# Substitutions in a minibinder against a DUF2283 domain-containing protein

The target is a DUF2283 domain-containing protein from candidate division MSBL1.

Target sequence: MRITYDSEANALNIRFQEGEYEKSREVSEGIIIDYSKNEEIMSIEILDADEKISPKTIESITTPSAAKSTA

Starting minibinder sequence: GEEEEEREFETSTLRMERGGEIKEYTLRFTKPEGSDYWNVEFRVGNTIKRQRFRAAKSFDTLLRLARKAIREIR

Co-folded model of the target and the binder:
């Protein structure tokens, strides 16, 4: 499982697995589940993420190894 | 043809279920030669809309921006 925050799109993505994409379902405004042809969940995407998730949580997801930190 | 200019383009199909209704969007992403932006064409049924996105770090970013834009087409 991989959790990433895309600051350019302001979207949080939770990827569970790879698969052959079939469809998406918007289960709530700005919350989208991506399904494979096998009806397994590939990912969950949260649009406008900084309006739904605390800034501290988003920051913790963008760890130094994956974030914009300078070395 | 045989002398097609190579340029970055992608086609993606998004099948979005919203409120029990499924719509299929065909997304065509093209990056004009020498540009720093992507053109995105959204096709759903007989409706075609176009939008321009600035060059993003990855194609995943473009897909996410397109998903946000689709909400305005409905």
């Amino acid at each position: 499982m991989r959790i990433t925050y895309d600051s350019e799109a302001n979207a949080l993505n939770i990827r569970f697995q790879e698969g052959e994409y079939e469809k998406s379902r918007e289960v709530s405004e700005g919350i989208i589940i991506d399904y494979s042809k096998n009806e397994e969940i590939m990912s969950i995407e949260i649009l406008d993420a900084d309006e739904k998730i605390s800034p501290k949580t988003i920051e913790s997801i963008t760890t130094p190894s994956a974030a914009k930190s300078t070395a | 043809g045989e002398e097609e200019e190579e340029r970055e383009f992608e086609t993606s199909t998004l099948r979005m279920e919203r409120g029990g209704e499924i719509k299929e969007y065909t997304l065509r992403f093209t990056k004009p030669e020498g540009s720093d932006y992507w053109n995105v064409e959204f096709r759903v049924g007989n409706t075609i809309k176009r939008q321009r996105f600035r060059a993003a770090k990855s194609f995943d970013t473009l897909l996410r921006l397109a998903r946000k834009a689709i909400r305005e087409i409905r």

All structures and binding effects described here are computed, and none has been measured.

## E17D and K57R

Relative to the starting design, which serves as the template until a mutant surpasses it, E17D with K57R does not appreciably alter the predicted association with the target. In the binder's second strand, Asp17 keeps the backbone hydrogen bonds to target Ser24 and Glu26 and the salt bridge to Arg25, but the shorter side chain loses the bridge to Lys23. In a binder loop, Arg57 trades a backbone hydrogen bond with target Glu8 for a salt bridge. These changes may be minor or may offset each other. Neither substitution is kept.

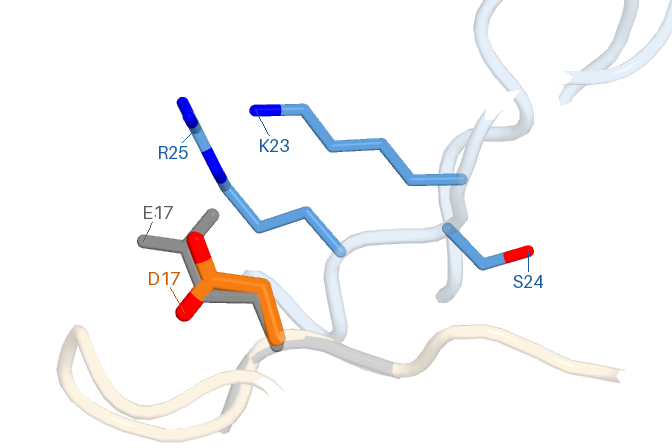
E17D with target Lys23, Ser24 and Arg25; close-ups show the old side chain in gray, the new one in orange and target residues in blue. The close-ups each come from a single predicted structure, whose polar contacts are dashed; the text follows the consensus of the predictions, so the two can differ.

## E17M and R18F

With E17M and R18F, the binder is predicted to bind about as well as the template. These second-strand substitutions remove the salt bridges from Glu17 to target Lys23 and Arg25 and from Arg18 to target Glu26. However, Met17 preserves the backbone hydrogen bonds and still lies against target Arg25, while Phe18 rests on target Glu26. Backbone pairing and packing may therefore matter more here than charge. The template is unchanged.

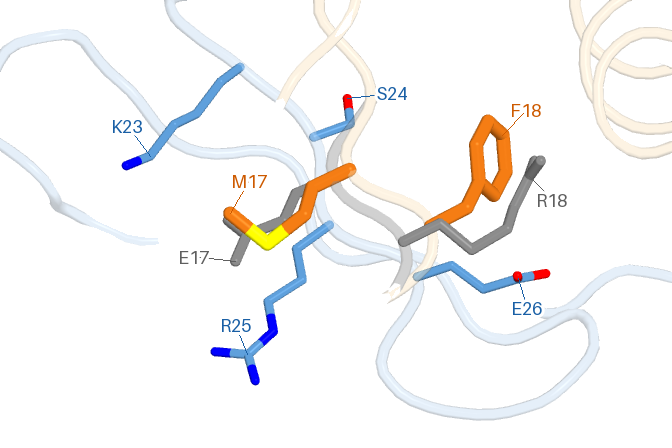
E17M and R18F with target Lys23, Ser24, Arg25 and Glu26.

## R67A and K68I

If R67A and K68I are introduced into the binder's helix, the predicted result is a large impairment of binding. In the template, Arg67 hydrogen-bonds to target Ser24 and forms salt bridges with Asp34 and Glu45. Binder Lys68 hydrogen-bonds to the backbone of target Ala9, touches Leu47 and pairs with Asp48. The mutant cannot be placed reliably on the target, so its contacts are unknown. Nonpolar side chains probably cannot replace the basic ones on this acidic surface, although the individual effects are not separated. The mutant is discarded.

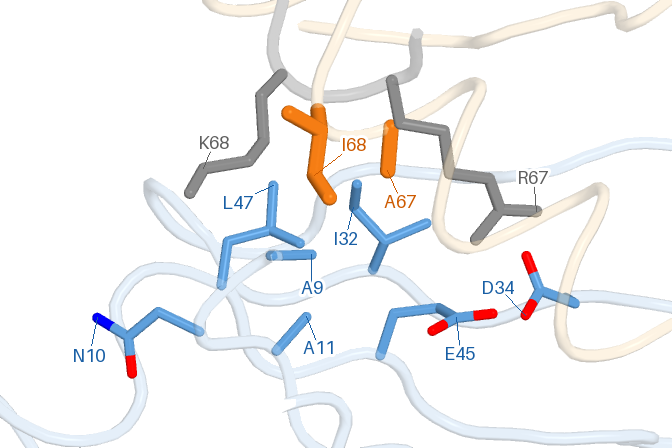
R67A and K68I with target Ala9, Asn10, Ala11, Ile32, Asp34, Glu45 and Leu47.

## L14Q and M16L

Taken as a pair, L14Q and M16L appear to favor predicted binding. In the second strand, Leu14 only grazes target Tyr21 and Ser24, whereas Gln14 settles against Tyr21. Met16 spreads over target Ser24, Arg25, Glu26 and Ile32, while Leu16 confines itself to Ser24 and Ile32. Binder Glu17 also loses its salt bridge to target Lys23. The gain may reflect firmer contact with the tyrosine, a less flexible hydrophobic side chain against the isoleucine, or both. This mutant becomes the template.

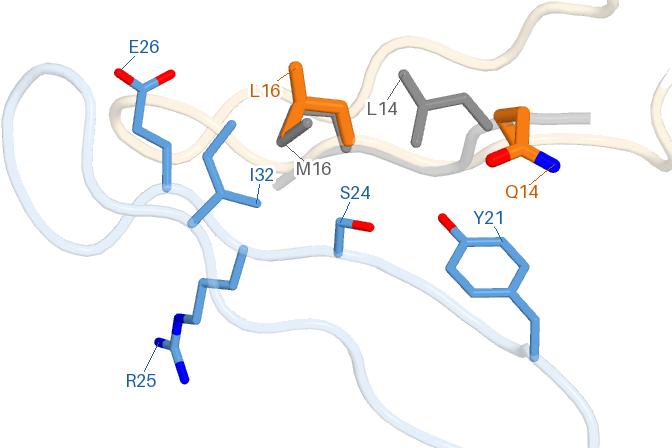
L14Q and M16L with target Tyr21, Ser24, Arg25, Glu26 and Ile32.

## S12V and G19K

Two loop substitutions, S12V and G19K, are made to the binder, and the computed outcome is a decline in binding. Ser12 brushes target Tyr21, but Val12 has no stable target contact, nor does position 19 before or after. Elsewhere, binder Leu16 gains contact with target Arg25, and binder Lys57 gains a salt bridge to target Glu8. These contacts do not readily explain the decline. The template stays as it is.

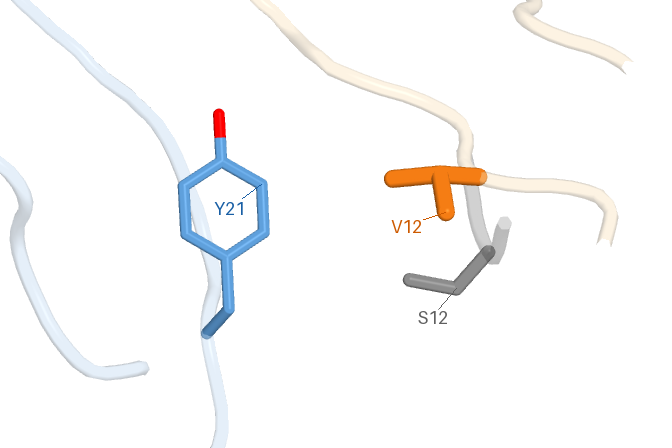
S12V with target Tyr21.

## E3P and T26R

Compared with the template, E3P with T26R leaves the modelled association essentially unaltered. Position 3 lies in the binder's N-terminal loop and position 26 in its third strand, and neither engages the target steadily with either side chain. A stiffer backbone and a more positive charge seem to be tolerated at these sites. Neither substitution is carried forward.

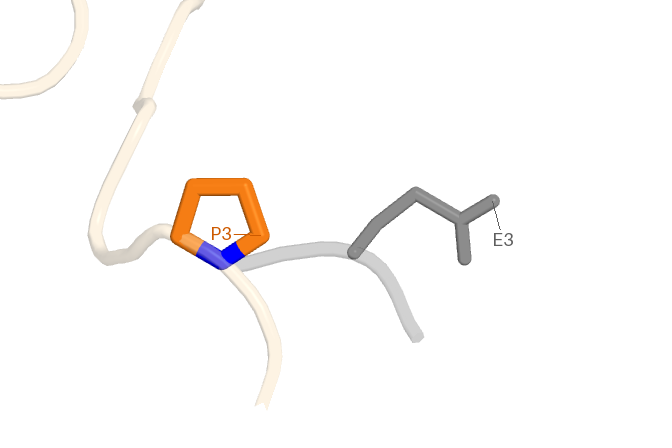
E3P, with the old binder superimposed on the new pose and no target residue near enough to draw.

## E2P and G19K

E2P and G19K together are predicted to make the binder bind the target better. Position 2, in the N-terminal loop, has no lasting target contact as glutamate or proline. Lys19 makes a marginal contact with target Glu29 that Gly19 lacks. Removing an acid and adding a base may suit the acidic target surface, but the contacts offer little explanation. G19K also occurs in the unfavorable mutant with S12V, so it cannot be credited alone. Both E2P and G19K enter the template.

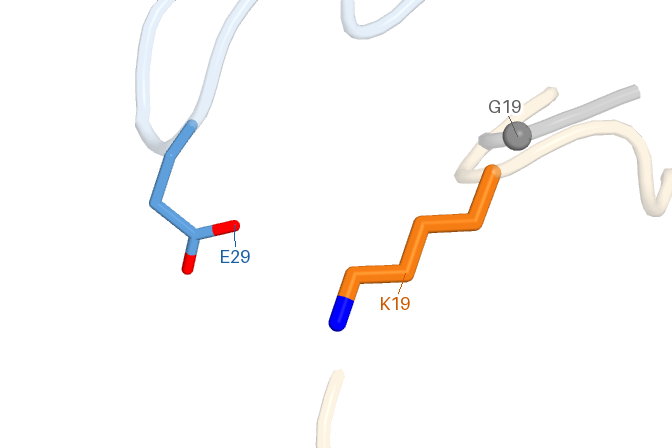
G19K with target Glu29.

## Q51K and F59V

When Q51K and F59V are introduced, the predicted verdict for binding is improvement. Position 51 is in the binder's fifth strand and position 59 in its helix. Neither holds a contact with the target before or after, so direct interactions do not account for the gain. An effect on overall charge or on the seating of the helix is possible but unproven. This mutant is the new template.

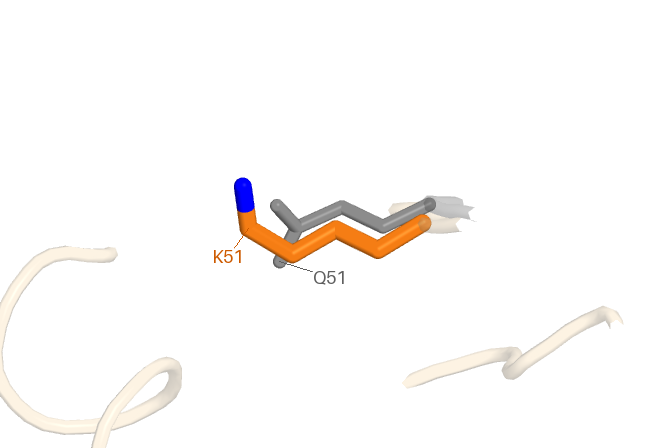
Q51K, with no target residue close enough to show.

## E4L and L62V

In combination, E4L and L62V appear to disfavor modelled binding. Neither the N-terminal loop position 4 nor the helix position 62 touches the target consistently in either design, which leaves the loss unexplained by contacts. Valine is smaller than leucine and less suited to a helix, so it might unsettle the binder itself, but E4L could also contribute. Both substitutions are dropped.

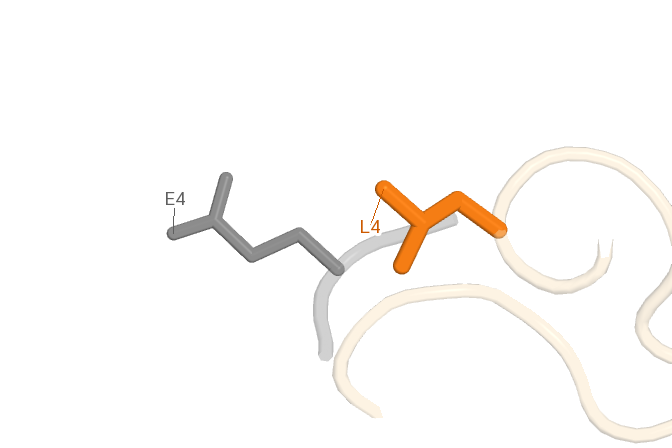
E4L, with the old binder overlaid on the new pose and no target residue within drawing range.

## K57F and R71E

The binder receives K57F and R71E, and the predicted outcome is a steep decline in binding. In the template's helix, Arg71 lies against target Glu26 and Leu47 and forms salt bridges with Glu26 and Glu29. Glu71 loses these interactions and puts a negative charge near target Glu26. In the loop, Phe57 still touches target Glu8 but lacks the backbone hydrogen bond seen with Lys57. Charge repulsion is a likely cause, though its effect is not isolated from that of K57F. The template is retained.

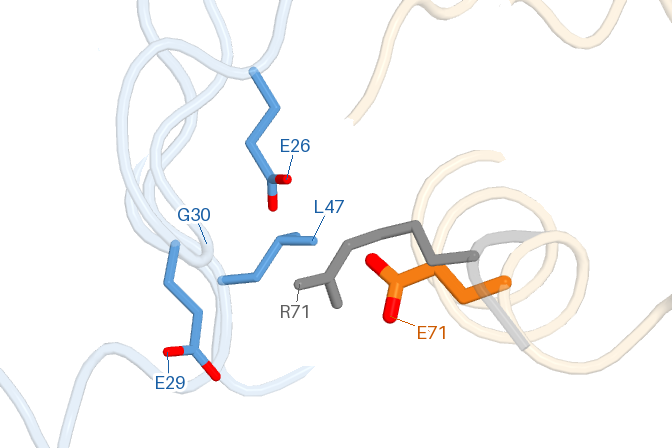
R71E with target Glu26, Glu29, Gly30 and Leu47.

## T30V and E41T

Relative to the template, T30V with E41T makes little difference to the computed association. The positions lie in the binder's third and fourth strands and have no persistent target contact in either design. Valine and threonine are both β-branched residues that suit strands, which may be why they are tolerated. The mutant is not adopted.

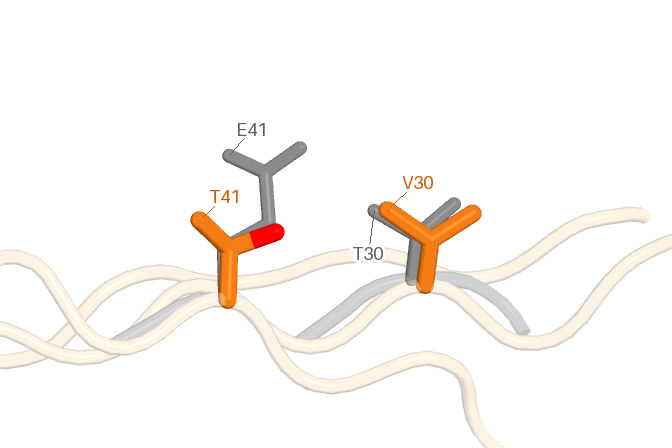
T30V and E41T, with no target residue near enough to appear.

## E17M and L65I

E17M and L65I are expected to make the binder bind far worse. In the template, Glu17 pairs through its backbone with target Ser24 and Glu26 and leans on Arg25, while helix residue Leu65 rests on target Ala9. The mutant yields no dependable binding pose for comparison. Because E17M is tolerated alongside R18F in the starting design, suspicion falls on L65I, whose β-branched side chain may fit poorly between the helix and the target. The templates differ, however, so this inference is tentative. Neither substitution is kept.

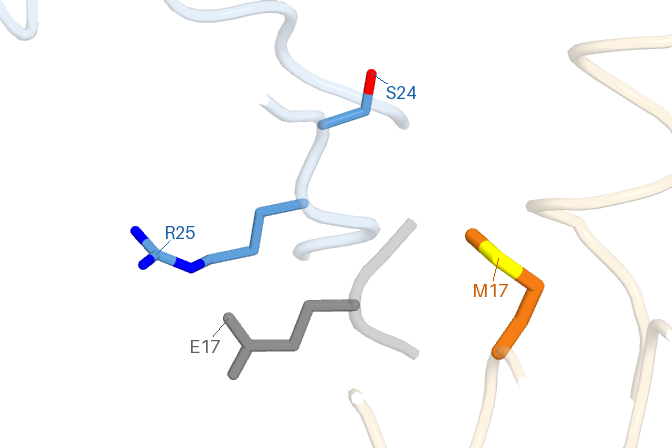
E17M with target Ser24 and Arg25, the mutant being superimposed on the template's pose.

## K31H and D36P

If K31H and D36P are introduced, the prediction for binding is essentially no change. Binder position 31, in the third strand, and position 36, in a loop, form no stable contact with the target before or after substitution. The loop apparently accommodates the restricted backbone of proline. The template remains in place.

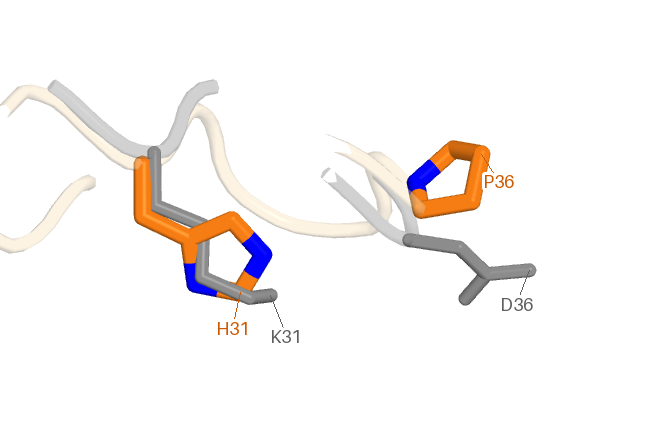
K31H and D36P, with no target residue close enough to draw.

## S12V and L16M

Taken together, S12V and L16M appear to disfavor predicted binding strongly. Loop position 12 has no steady target contact in either design. The restored Met16 keeps the contacts of Leu16 with target Ser24 and Ile32 and also reaches Glu26, while binder Arg71 loses its packing against that glutamate. Methionine may thus intrude on the space used by Arg71, consistent with the earlier gain from the pair containing M16L. Yet both mutants carrying S12V fare worse, so valine may share the responsibility. The mutant is set aside.

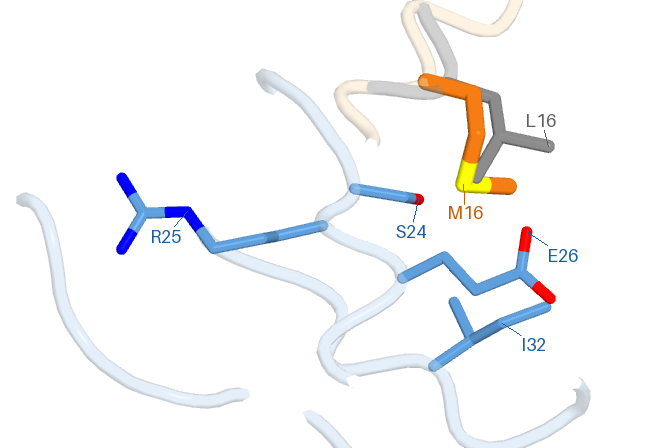
L16M with target Ser24, Arg25, Glu26 and Ile32.

## E17L and R54K

E17L and R54K are made in the binder's second and fifth strands, and the computed outcome is a large decline in binding. The pose shifts, and Leu17 keeps none of the contacts of Glu17 with target Ser24, Arg25 and Glu26. Binder Arg15 loses its hydrogen bonds to target Tyr21 and Glu22 and its contact with Lys23. Instead, binder Thr11 meets target Tyr21, and binder Ser12 and Thr13 engage target Ser24 through backbone pairing and packing, respectively. Position 54 has no stable target contact in either design. The pattern suggests that the strand slips out of register. Neither substitution is retained.

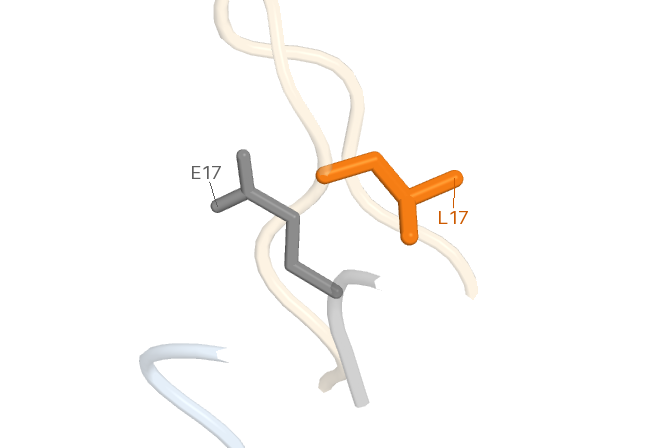
E17L, with the old binder laid over the new pose and no target residue near enough to show.

## E17Q and L65S

Against the template, E17Q with L65S greatly weakens the predicted association. Gln17 preserves the backbone pairing with target Ser24 and Glu26, still lies against Arg25 and adds a hydrogen bond to it. In the helix, Ser65 loses the contact that Leu65 makes with target Ala9. Since the strand contacts survive, the loss of this hydrophobic contact is the more plausible cause. That reading agrees with the L65I mutant, although both mutants also alter position 17. The template is unchanged.

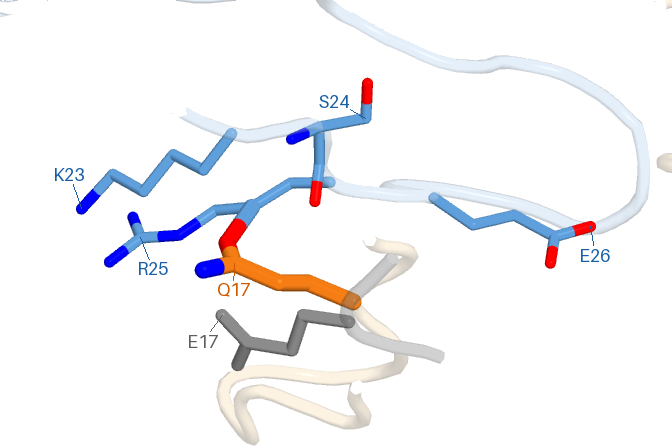
E17Q with target Lys23, Ser24, Arg25 and Glu26.

## R15M and R71H

With R15M and R71H, the binder is predicted to bind much worse. In the second strand, Met15 keeps the backbone pairing with target Ser24 and the contact with Lys23, but loses the hydrogen bonds to Tyr21 and Glu22 and the salt bridge to Glu22. In the helix, His71 hydrogen-bonds to target Glu26 and Glu29 in place of the salt bridges, and it rests on Glu29 instead of Glu26 and Leu47. Binder Leu16 also loses contact with target Ile32. Lost charge pairing at either or both sites probably contributes. The mutant is discarded.

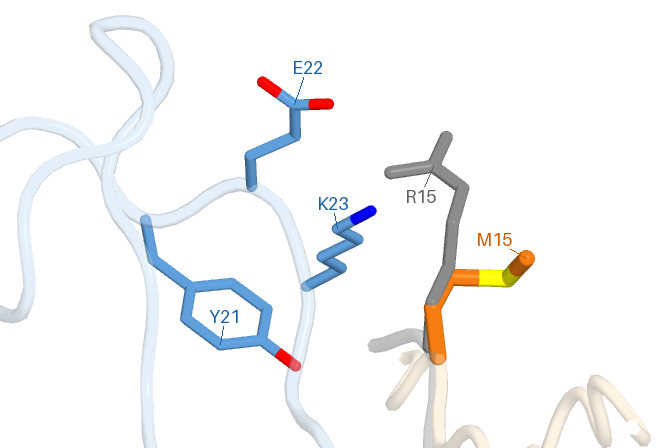
R15M with target Tyr21, Glu22 and Lys23.

## The resulting design

The best design carries E2P, L14Q, M16L, G19K, Q51K and F59V. It is predicted to bind far better than the starting design, and its interface is modelled with confidence.

Final sequence: GPEEEEREFETSTQRLERKGEIKEYTLRFTKPEGSDYWNVEFRVGNTIKRKRFRAAKSVDTLLRLARKAIREIR

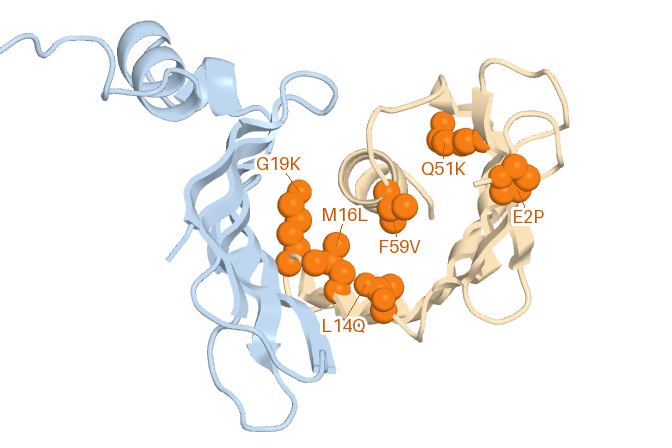
The whole final complex, with the target in pale blue, the binder in pale orange and the side chains that differ from the start as orange spheres.

## What the predictions favor

The predictions favor a binder that pairs a strand with the target's strand around Ser24 and Glu26 and presents a basic helix to the neighboring acidic surface. Because every mutant carries two substitutions, preferences at single positions are inferences.

In the binder's strand, positions 15 and 17 supply the backbone pairing. The favored side chains are glutamine at 14 against target Tyr21, arginine at 15 for target Glu22, and leucine at 16 against target Ile32. Charge at binder positions 17 and 18 seems dispensable in the starting design, but no replacement of Glu17 accompanies a gain.

In the binder's helix, Thr61 hydrogen-bonds to target Asp6 and Leu65 covers target Ala9, while Lys57 in the preceding loop contacts target Glu8. Long basic side chains supply the salt bridges: binder Arg64 to target Asp6 and Glu45, Arg67 to target Asp34 and Glu45, Lys68 to target Asp48, and Arg71 to target Glu26 and Glu29. The roles of Thr61 and Arg64 rest on modelled contacts alone. Binder Pro2, Lys19, Lys51 and Val59 accompany gains despite little or no target contact.

The predictions argue against removing or reversing the positive charges at binder positions 15, 67, 68 and 71, replacing Leu65 with a small polar or β-branched residue, combining Val12 with Met16, and making changes that shift the register of the paired strand.